The target is the molecular chaperone Skp from Bacteroidota.

Target sequence: MKKLFKIALVAGGLLFAGNIVSAQQKIAHINSAELIKAMPEVVNADKQLETFKASLDADGKTMYTEYQTKVQAFQGAEKTLSDALKDAKVKEIQDLQKRIEEFQQKAGEDFEKKRGELYDPILKKAEDAVKVVAKEKGYAYVFDTTQPGIVYFDGGINIMPDVKIKLGLK

Starting minibinder sequence: SFFEQIRIMARLMALSPNLLRATLERFESEALDDEAAELLRRHRELFGDDPASLVFAYMLVLHPKTRAAFREYLDERAR

Predicted structure:
Amino acid sequence: MKKLFKIALVAGGLLFAGNIVSAQQKIAHINSAELIKAMPEVVNADKQLETFKASLDADGKTMYTEYQTKVQAFQGAEKTLSDALKDAKVKEIQDLQKRIEEFQQKAGEDFEKKRGELYDPILKKAEDAVKVVAKEKGYAYVFDTTQPGIVYFDGGINIMPDVKIKLGLK
Amino acid sequence: SFFEQIRIMARLMALSPNLLRATLERFESEALDDEAAELLRRHRELFGDDPASLVFAYMLVLHPKTRAAFREYLDERAR
């Protein structure tokens, strides 16, 4: 009984999917990089990220300038310093070097976090528009042509125009 | 880039050989785990024992977050 039900369900599933030939899987493609470039939100995100990076670069430059100044001052004065003052200056320079390294790592993390905050909503908006178009037009798959390993897609439909309309783009 | 910035700091230290040597002596007194010691050894095999070069390597291996990037850097230079 249980085996007969499994066979009947599979066979019924195949018969129930009798549209497989008539419901041939529709395949679309889109270039995600081109879509993102066309979205006006990218211009503002680029500006904000550039401003944020410039602020990090300015802070870093201040620290590097202090480091260079201290090293050059030590080079010029070390012969005349007492042993205690030499040791203090060496430690001061080493501590500043460590702070600069920690700042650079933190700045790199903060830059990537800011980039994600600015661009992730744009990427999601693009993805959601692609999904909406796919459902409305009956596409089973939408391939991103920026992905490696896609060597042919002329047999599919480029939905860039449909997605641009969905997003209110020209 | 991050590596170039760390290299610039090591080159600035080289303006004072005594500062460079004192810094290297402090770094050499640090306890190294097995990974840091391996990466330092690999760097010395590729680039030698120049004090500024060693200070650069120490700056990268003493911080766990920079070690993965330094390992990739060394792998690329060994090709």

All structures here were computed rather than measured, so every effect on binding is a prediction.

The first candidate tried tyrosine in place of the binder's Met59, and modelled binding dropped. The methionine, on helix 4, had rested against the target's Gln97 and Glu101. The variant could not be placed reliably, so it is only an inference that a rigid ring suited this spot less than a slender, flexible chain.

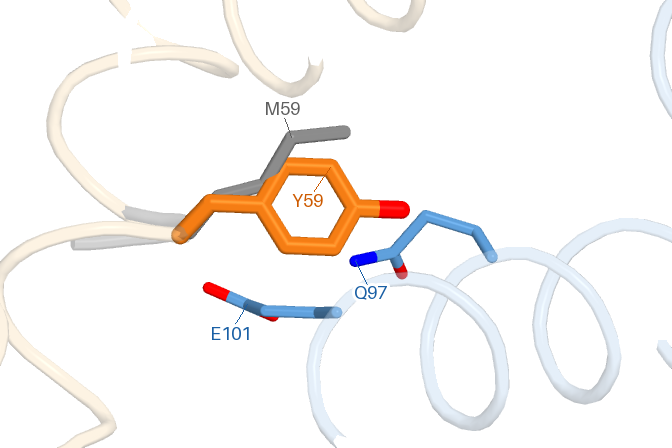
Tyrosine (orange) in place of Met59 (gray), overlaid on the earlier pose, with target residues Gln97 and Glu101 in blue. Dashes in these pictures mark polar contacts in a single prediction; the text goes by what most predictions agree on, which may be fewer bonds.

For phenylalanine in place of Ile6, on binder helix 1, the takeaway was that predicted binding improved. Isoleucine had only grazed the target's Glu101 and Gln104, whereas the ring lay against both, probably because it reached farther. The binder's Leu15 also gained packing against target Gln75. This candidate became the current lead.

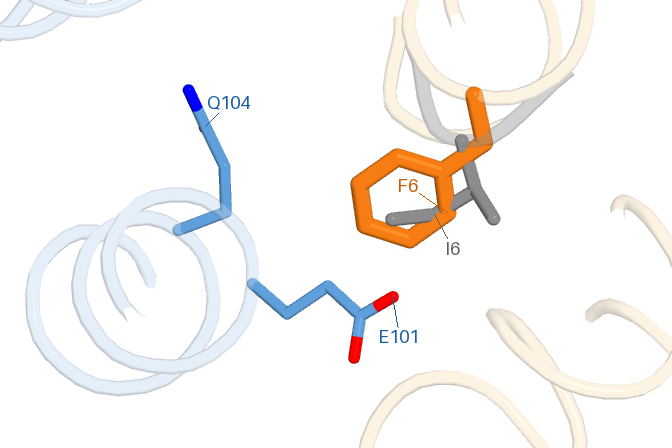
Phenylalanine in place of Ile6, beside target Glu101 and Gln104.

With methionine in place of Leu19, on binder helix 2, computed binding came out weaker than for the current lead. Leucine had occupied a hydrophobic patch formed by the target's Val71, Phe74, Val90 and Ile93. The binder now sat differently, with methionine against target Val90 and Lys91 and a backbone hydrogen bond to Asp87. An unbranched chain may have anchored it less well.

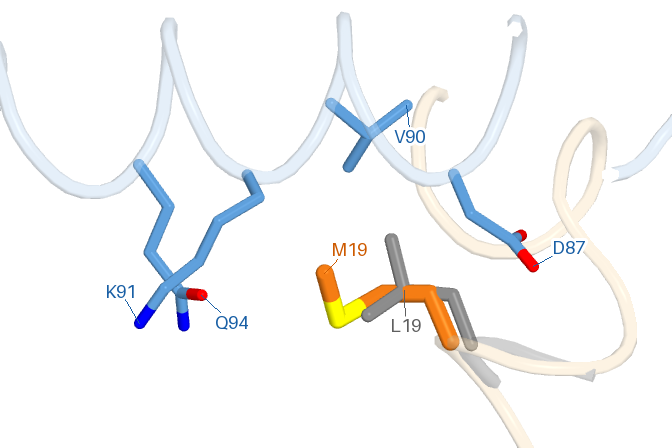
Methionine in place of Leu19, with the old binder overlaid on the new pose, near target Asp87, Val90, Lys91 and Gln94.

The predicted effect of phenylalanine in place of the binder's Leu19 was strongly unfavorable. No dependable arrangement of the complex emerged. Since both side chains are hydrophobic, the likely difficulty was the size and flatness of the ring.

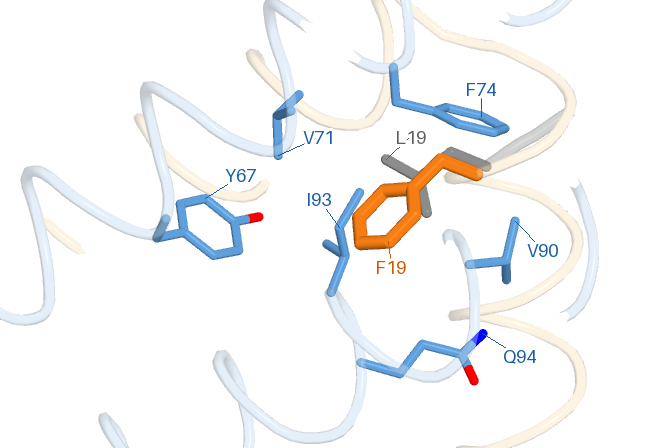
Phenylalanine in place of Leu19, overlaid on the earlier pose, near target Val71, Phe74, Val90 and Ile93.

Aspartate in place of the binder's Leu19 was, by prediction, a severe impairment. The model settled on no clear binding mode. In leucine's position, a carboxylate would presumably have shed its water without finding a polar partner in the patch.

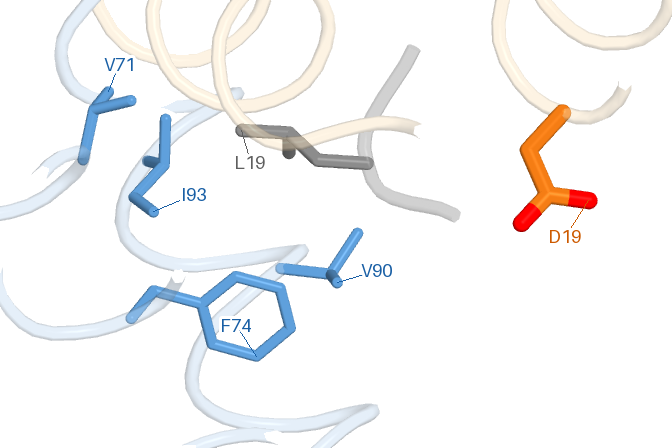
Aspartate in place of Leu19, overlaid on the earlier pose, near target Val71, Phe74, Val90 and Ile93.

The binder was next modified with glutamate in place of Ile8, on helix 1, and its predicted affinity rose. Both side chains lay against target Tyr64, so that contact did not explain the gain. Elsewhere, binder Lys65 acquired a backbone hydrogen bond to target Gln105 and contact with Gly108, while binder Leu15 lost its backbone bond to target Gln75. Glu8 joined Phe6 in the current lead.

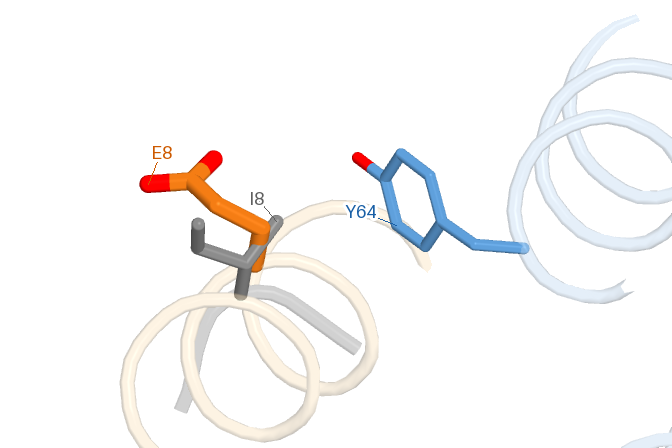
Glutamate in place of Ile8, beside target Tyr64.

Glutamine was tried in place of Phe2, at the start of binder helix 1, and modelled binding fell. The ring had covered target Gln104, but glutamine found no lasting partner. The binder's Phe6, Leu19 and Thr23 also lost contacts with the target's Glu101, Val90 and Gln94, respectively, suggesting that the ring helped seat the wider interface.

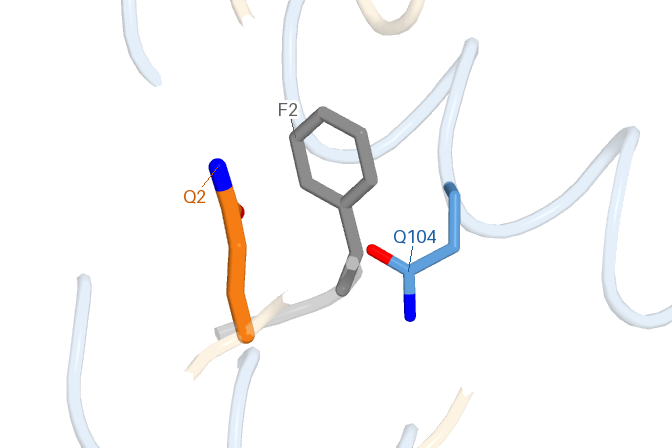
Glutamine in place of Phe2, beside target Gln104.

For arginine in place of the binder's Met59, the prediction was that binding deteriorated sharply. Although target Glu101 offered an opposite charge, no trustworthy placement resulted. Together with the tyrosine result, this suggested a preference for flexible, nonpolar packing here.

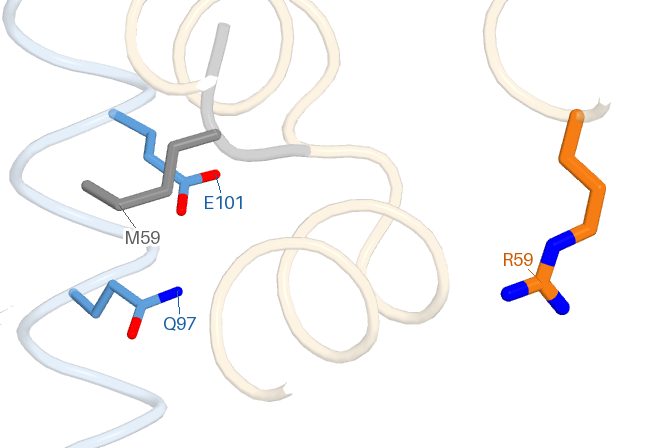
Arginine in place of Met59, overlaid on the earlier pose, near target Gln97 and Glu101.

With isoleucine in place of Ser16, in the loop after binder helix 1, computed binding came out about equal to that of the current lead. Serine had touched target Phe74 and hydrogen-bonded to Glu78; isoleucine leaned on Val71, Phe74 and Gln75. Binder Asn18 also lost its bond to target Glu78, and binder Leu19 its contact with target Val71. The new packing apparently just offset these losses, and serine stayed.

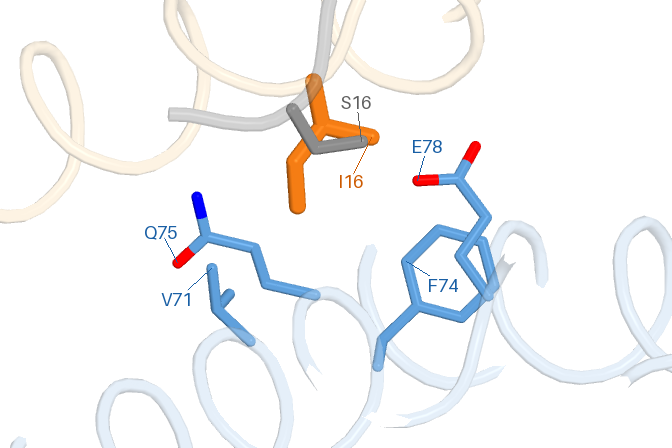
Isoleucine in place of Ser16, beside target Val71, Phe74, Gln75 and Glu78.

Lysine in place of Met9, on binder helix 1, had a markedly unfavorable effect on predicted binding. Methionine had nestled among the target's Tyr64, Tyr67, Gln97 and Ile100, with a backbone hydrogen bond to Tyr67. Lysine kept only Tyr64, probably because its charge was costly to bury. The binder's Phe2, Gln5 and Phe6 lost contacts too, although its Thr23 gained a hydrogen bond to target Gln97.

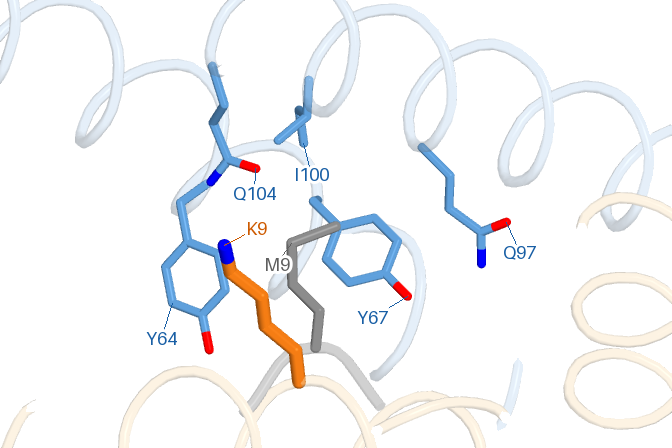
Lysine in place of Met9, among target Tyr64, Tyr67, Gln97, Ile100 and Gln104.

Isoleucine in place of the binder's Leu19 was a probable wash in the model, and was not kept. In the current lead, leucine touched target Val71, Val90 and Ile93; isoleucine touched Val71, Phe74 and Ile93. A branched aliphatic chain of the same size seemed to serve this patch equally well.

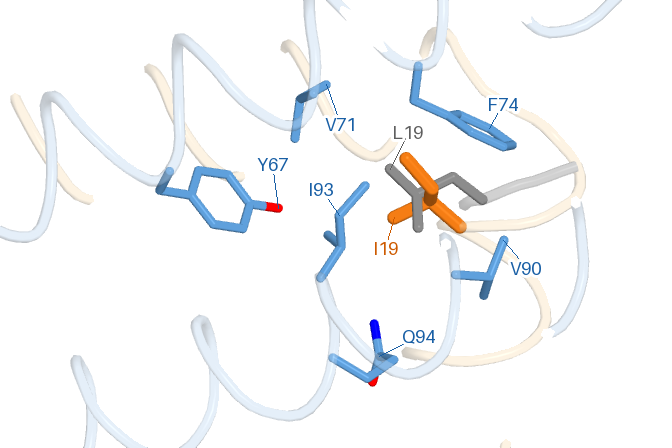
Isoleucine in place of Leu19, near target Val71, Phe74, Val90 and Ile93.

The binder then received threonine in place of Lys65, on helix 5, and its expected affinity held steady. Threonine preserved the backbone hydrogen bond to target Gln105 and the packing against Gln105 and Gly108. It gave up target Glu109 but added a hydrogen bond to Gln105, plausibly an even exchange. Lysine remained.

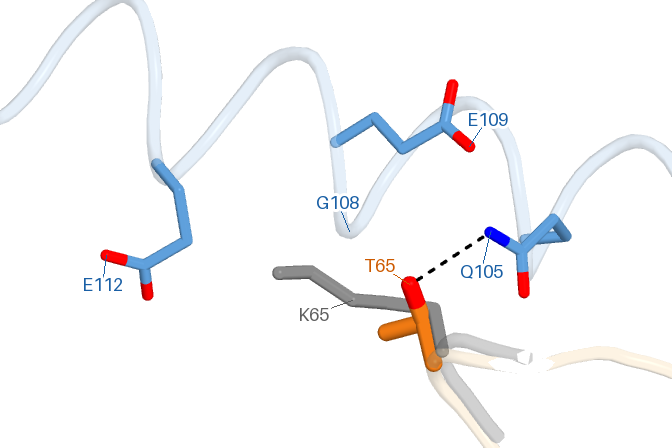
Threonine in place of Lys65, beside target Gln105, Gly108, Glu109 and Glu112.

Tryptophan was tried in place of the binder's Leu19, and modelled binding dropped steeply. The binder's position became uncertain, as it had with phenylalanine, supporting the inference that this patch accommodated aromatic bulk poorly.

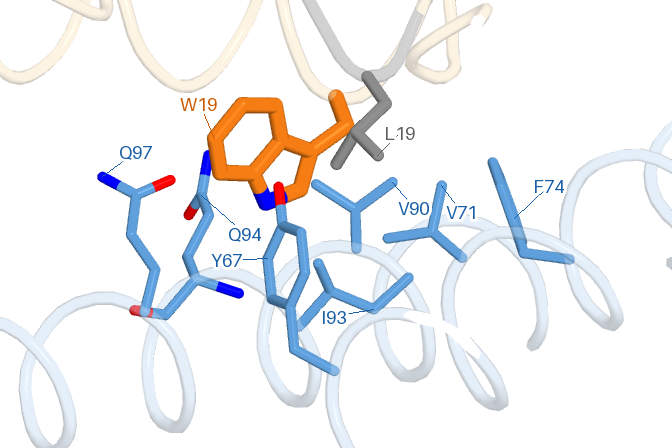
Tryptophan in place of Leu19, overlaid on the earlier pose, near target Tyr67, Val71, Phe74, Val90 and Ile93.

For arginine in place of Met13, on binder helix 1, the takeaway was that predicted binding deteriorated greatly. Methionine had only brushed the target's Tyr67, Val71 and Gln97, and the variant yielded no reliable complex. A long, charged side chain may have been hard to fit beside this largely nonpolar surface.

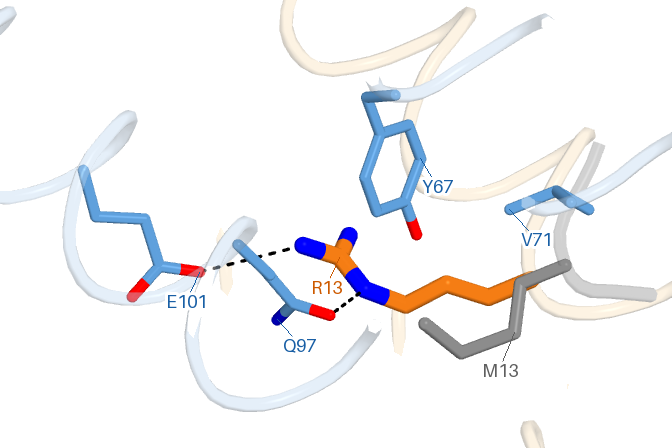
Arginine in place of Met13, near target Tyr67, Val71, Gln97 and Glu101.

With glutamate in place of Leu12, also on binder helix 1, computed binding came out level with that of the current lead. Leucine had lain against target Tyr64, Tyr67 and Gln68; glutamate met Tyr67, Gln68 and Val71 and hydrogen-bonded to Gln72. That polar partner perhaps made the charge tolerable. The change was not carried forward.

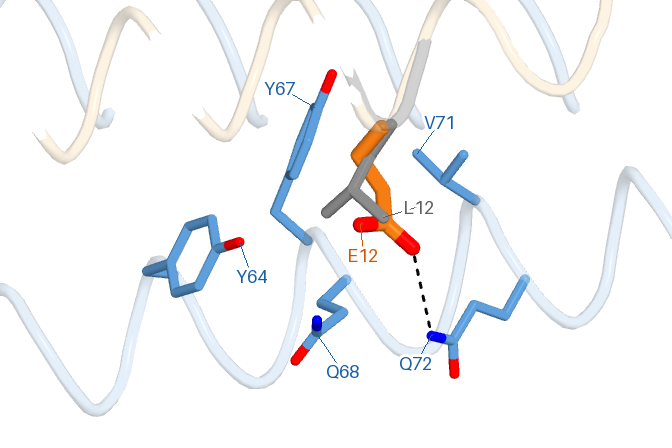
Glutamate in place of Leu12, beside target Tyr64, Tyr67, Gln68, Val71 and Gln72.

The predicted effect of phenylalanine in place of the binder's Glu8 was unfavorable. Glutamate had rested on target Tyr64, which the ring scarcely met. Binder Lys65 lost its backbone hydrogen bond to target Gln105, and new contacts from the binder's Met13 and Arg26 apparently did not compensate.

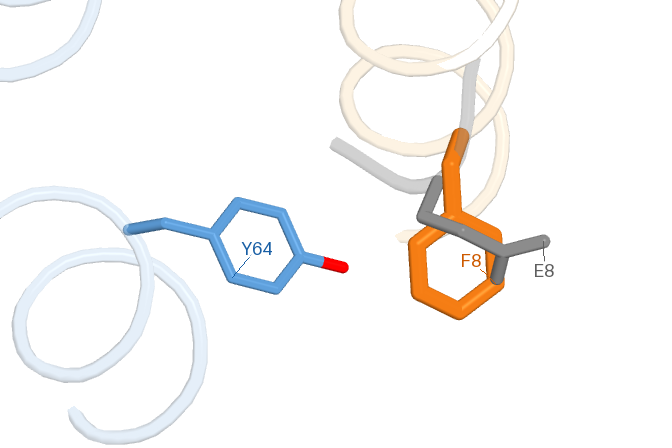
Phenylalanine in place of Glu8, beside target Tyr64.

Alanine in place of the binder's Leu19 was computed to be a major impairment. No convincing pose was found. A methyl group was probably too short to reach across target Val71, Val90 and Ile93 as leucine had.

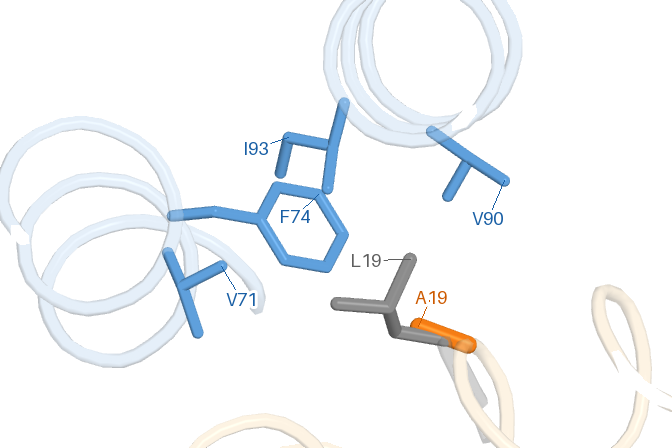
Alanine in place of Leu19, overlaid on the earlier pose, near target Val71, Phe74, Val90 and Ile93.

The binder was modified with valine in place of Met13, and its predicted affinity rose. Like methionine, valine only skimmed target Tyr67 and Gln97. It no longer reached Val71, and binder His63 lost a hydrogen bond to target Glu101. These contacts did not explain the gain, though a compact nonpolar chain may have fitted more easily. This candidate became the current lead.

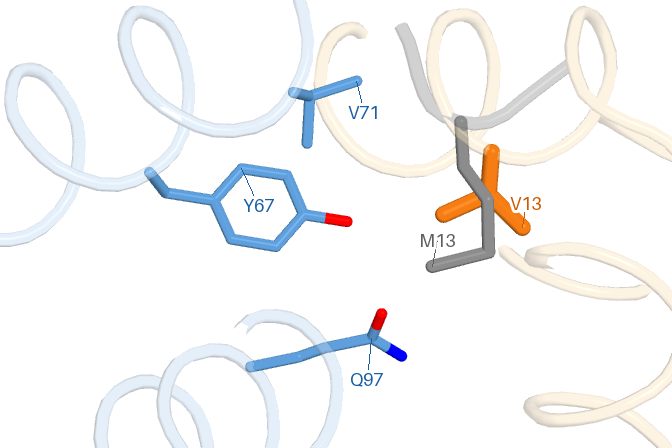
Valine in place of Met13, beside target Tyr67, Val71 and Gln97.

That design, carrying Phe6, Glu8 and Val13, was the best overall. It was predicted to bind far better than the starting design, and its interface was modelled with confidence.

Final sequence: SFFEQFREMARLVALSPNLLRATLERFESEALDDEAAELLRRHRELFGDDPASLVFAYMLVLHPKTRAAFREYLDERAR

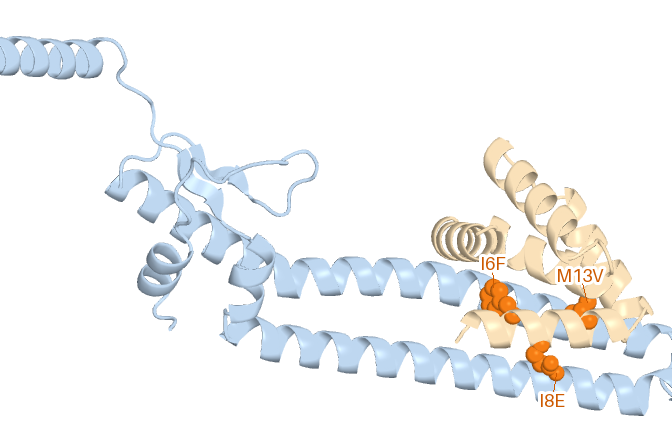
The final complex, with the target pale blue, the binder pale orange and the side chains that differ from the start as orange spheres.

The predictions favored a binder that met this helical face of Skp with two nonpolar anchors. Binder position 19 needed a medium-sized, branched chain, leucine or isoleucine, for the target patch of Val71, Phe74, Val90 and Ile93. Position 9 was well served by methionine among target Tyr64, Tyr67, Gln97 and Ile100. Around these anchors, the models preferred phenylalanines at binder positions 2 and 6 against target Gln104, glutamate at 8 beside target Tyr64, a compact valine at 13, and methionine at 59 against target Glu101. Binder positions 12, 16 and 65 each tolerated the one quite different side chain tried there.

The predictions argued most strongly against positive charge at binder positions 9, 13 and 59, and against an aromatic, acidic or very small residue at 19. Less severely, they also disfavored methionine at 19, glutamine at 2, and aromatic rings at 8 and 59.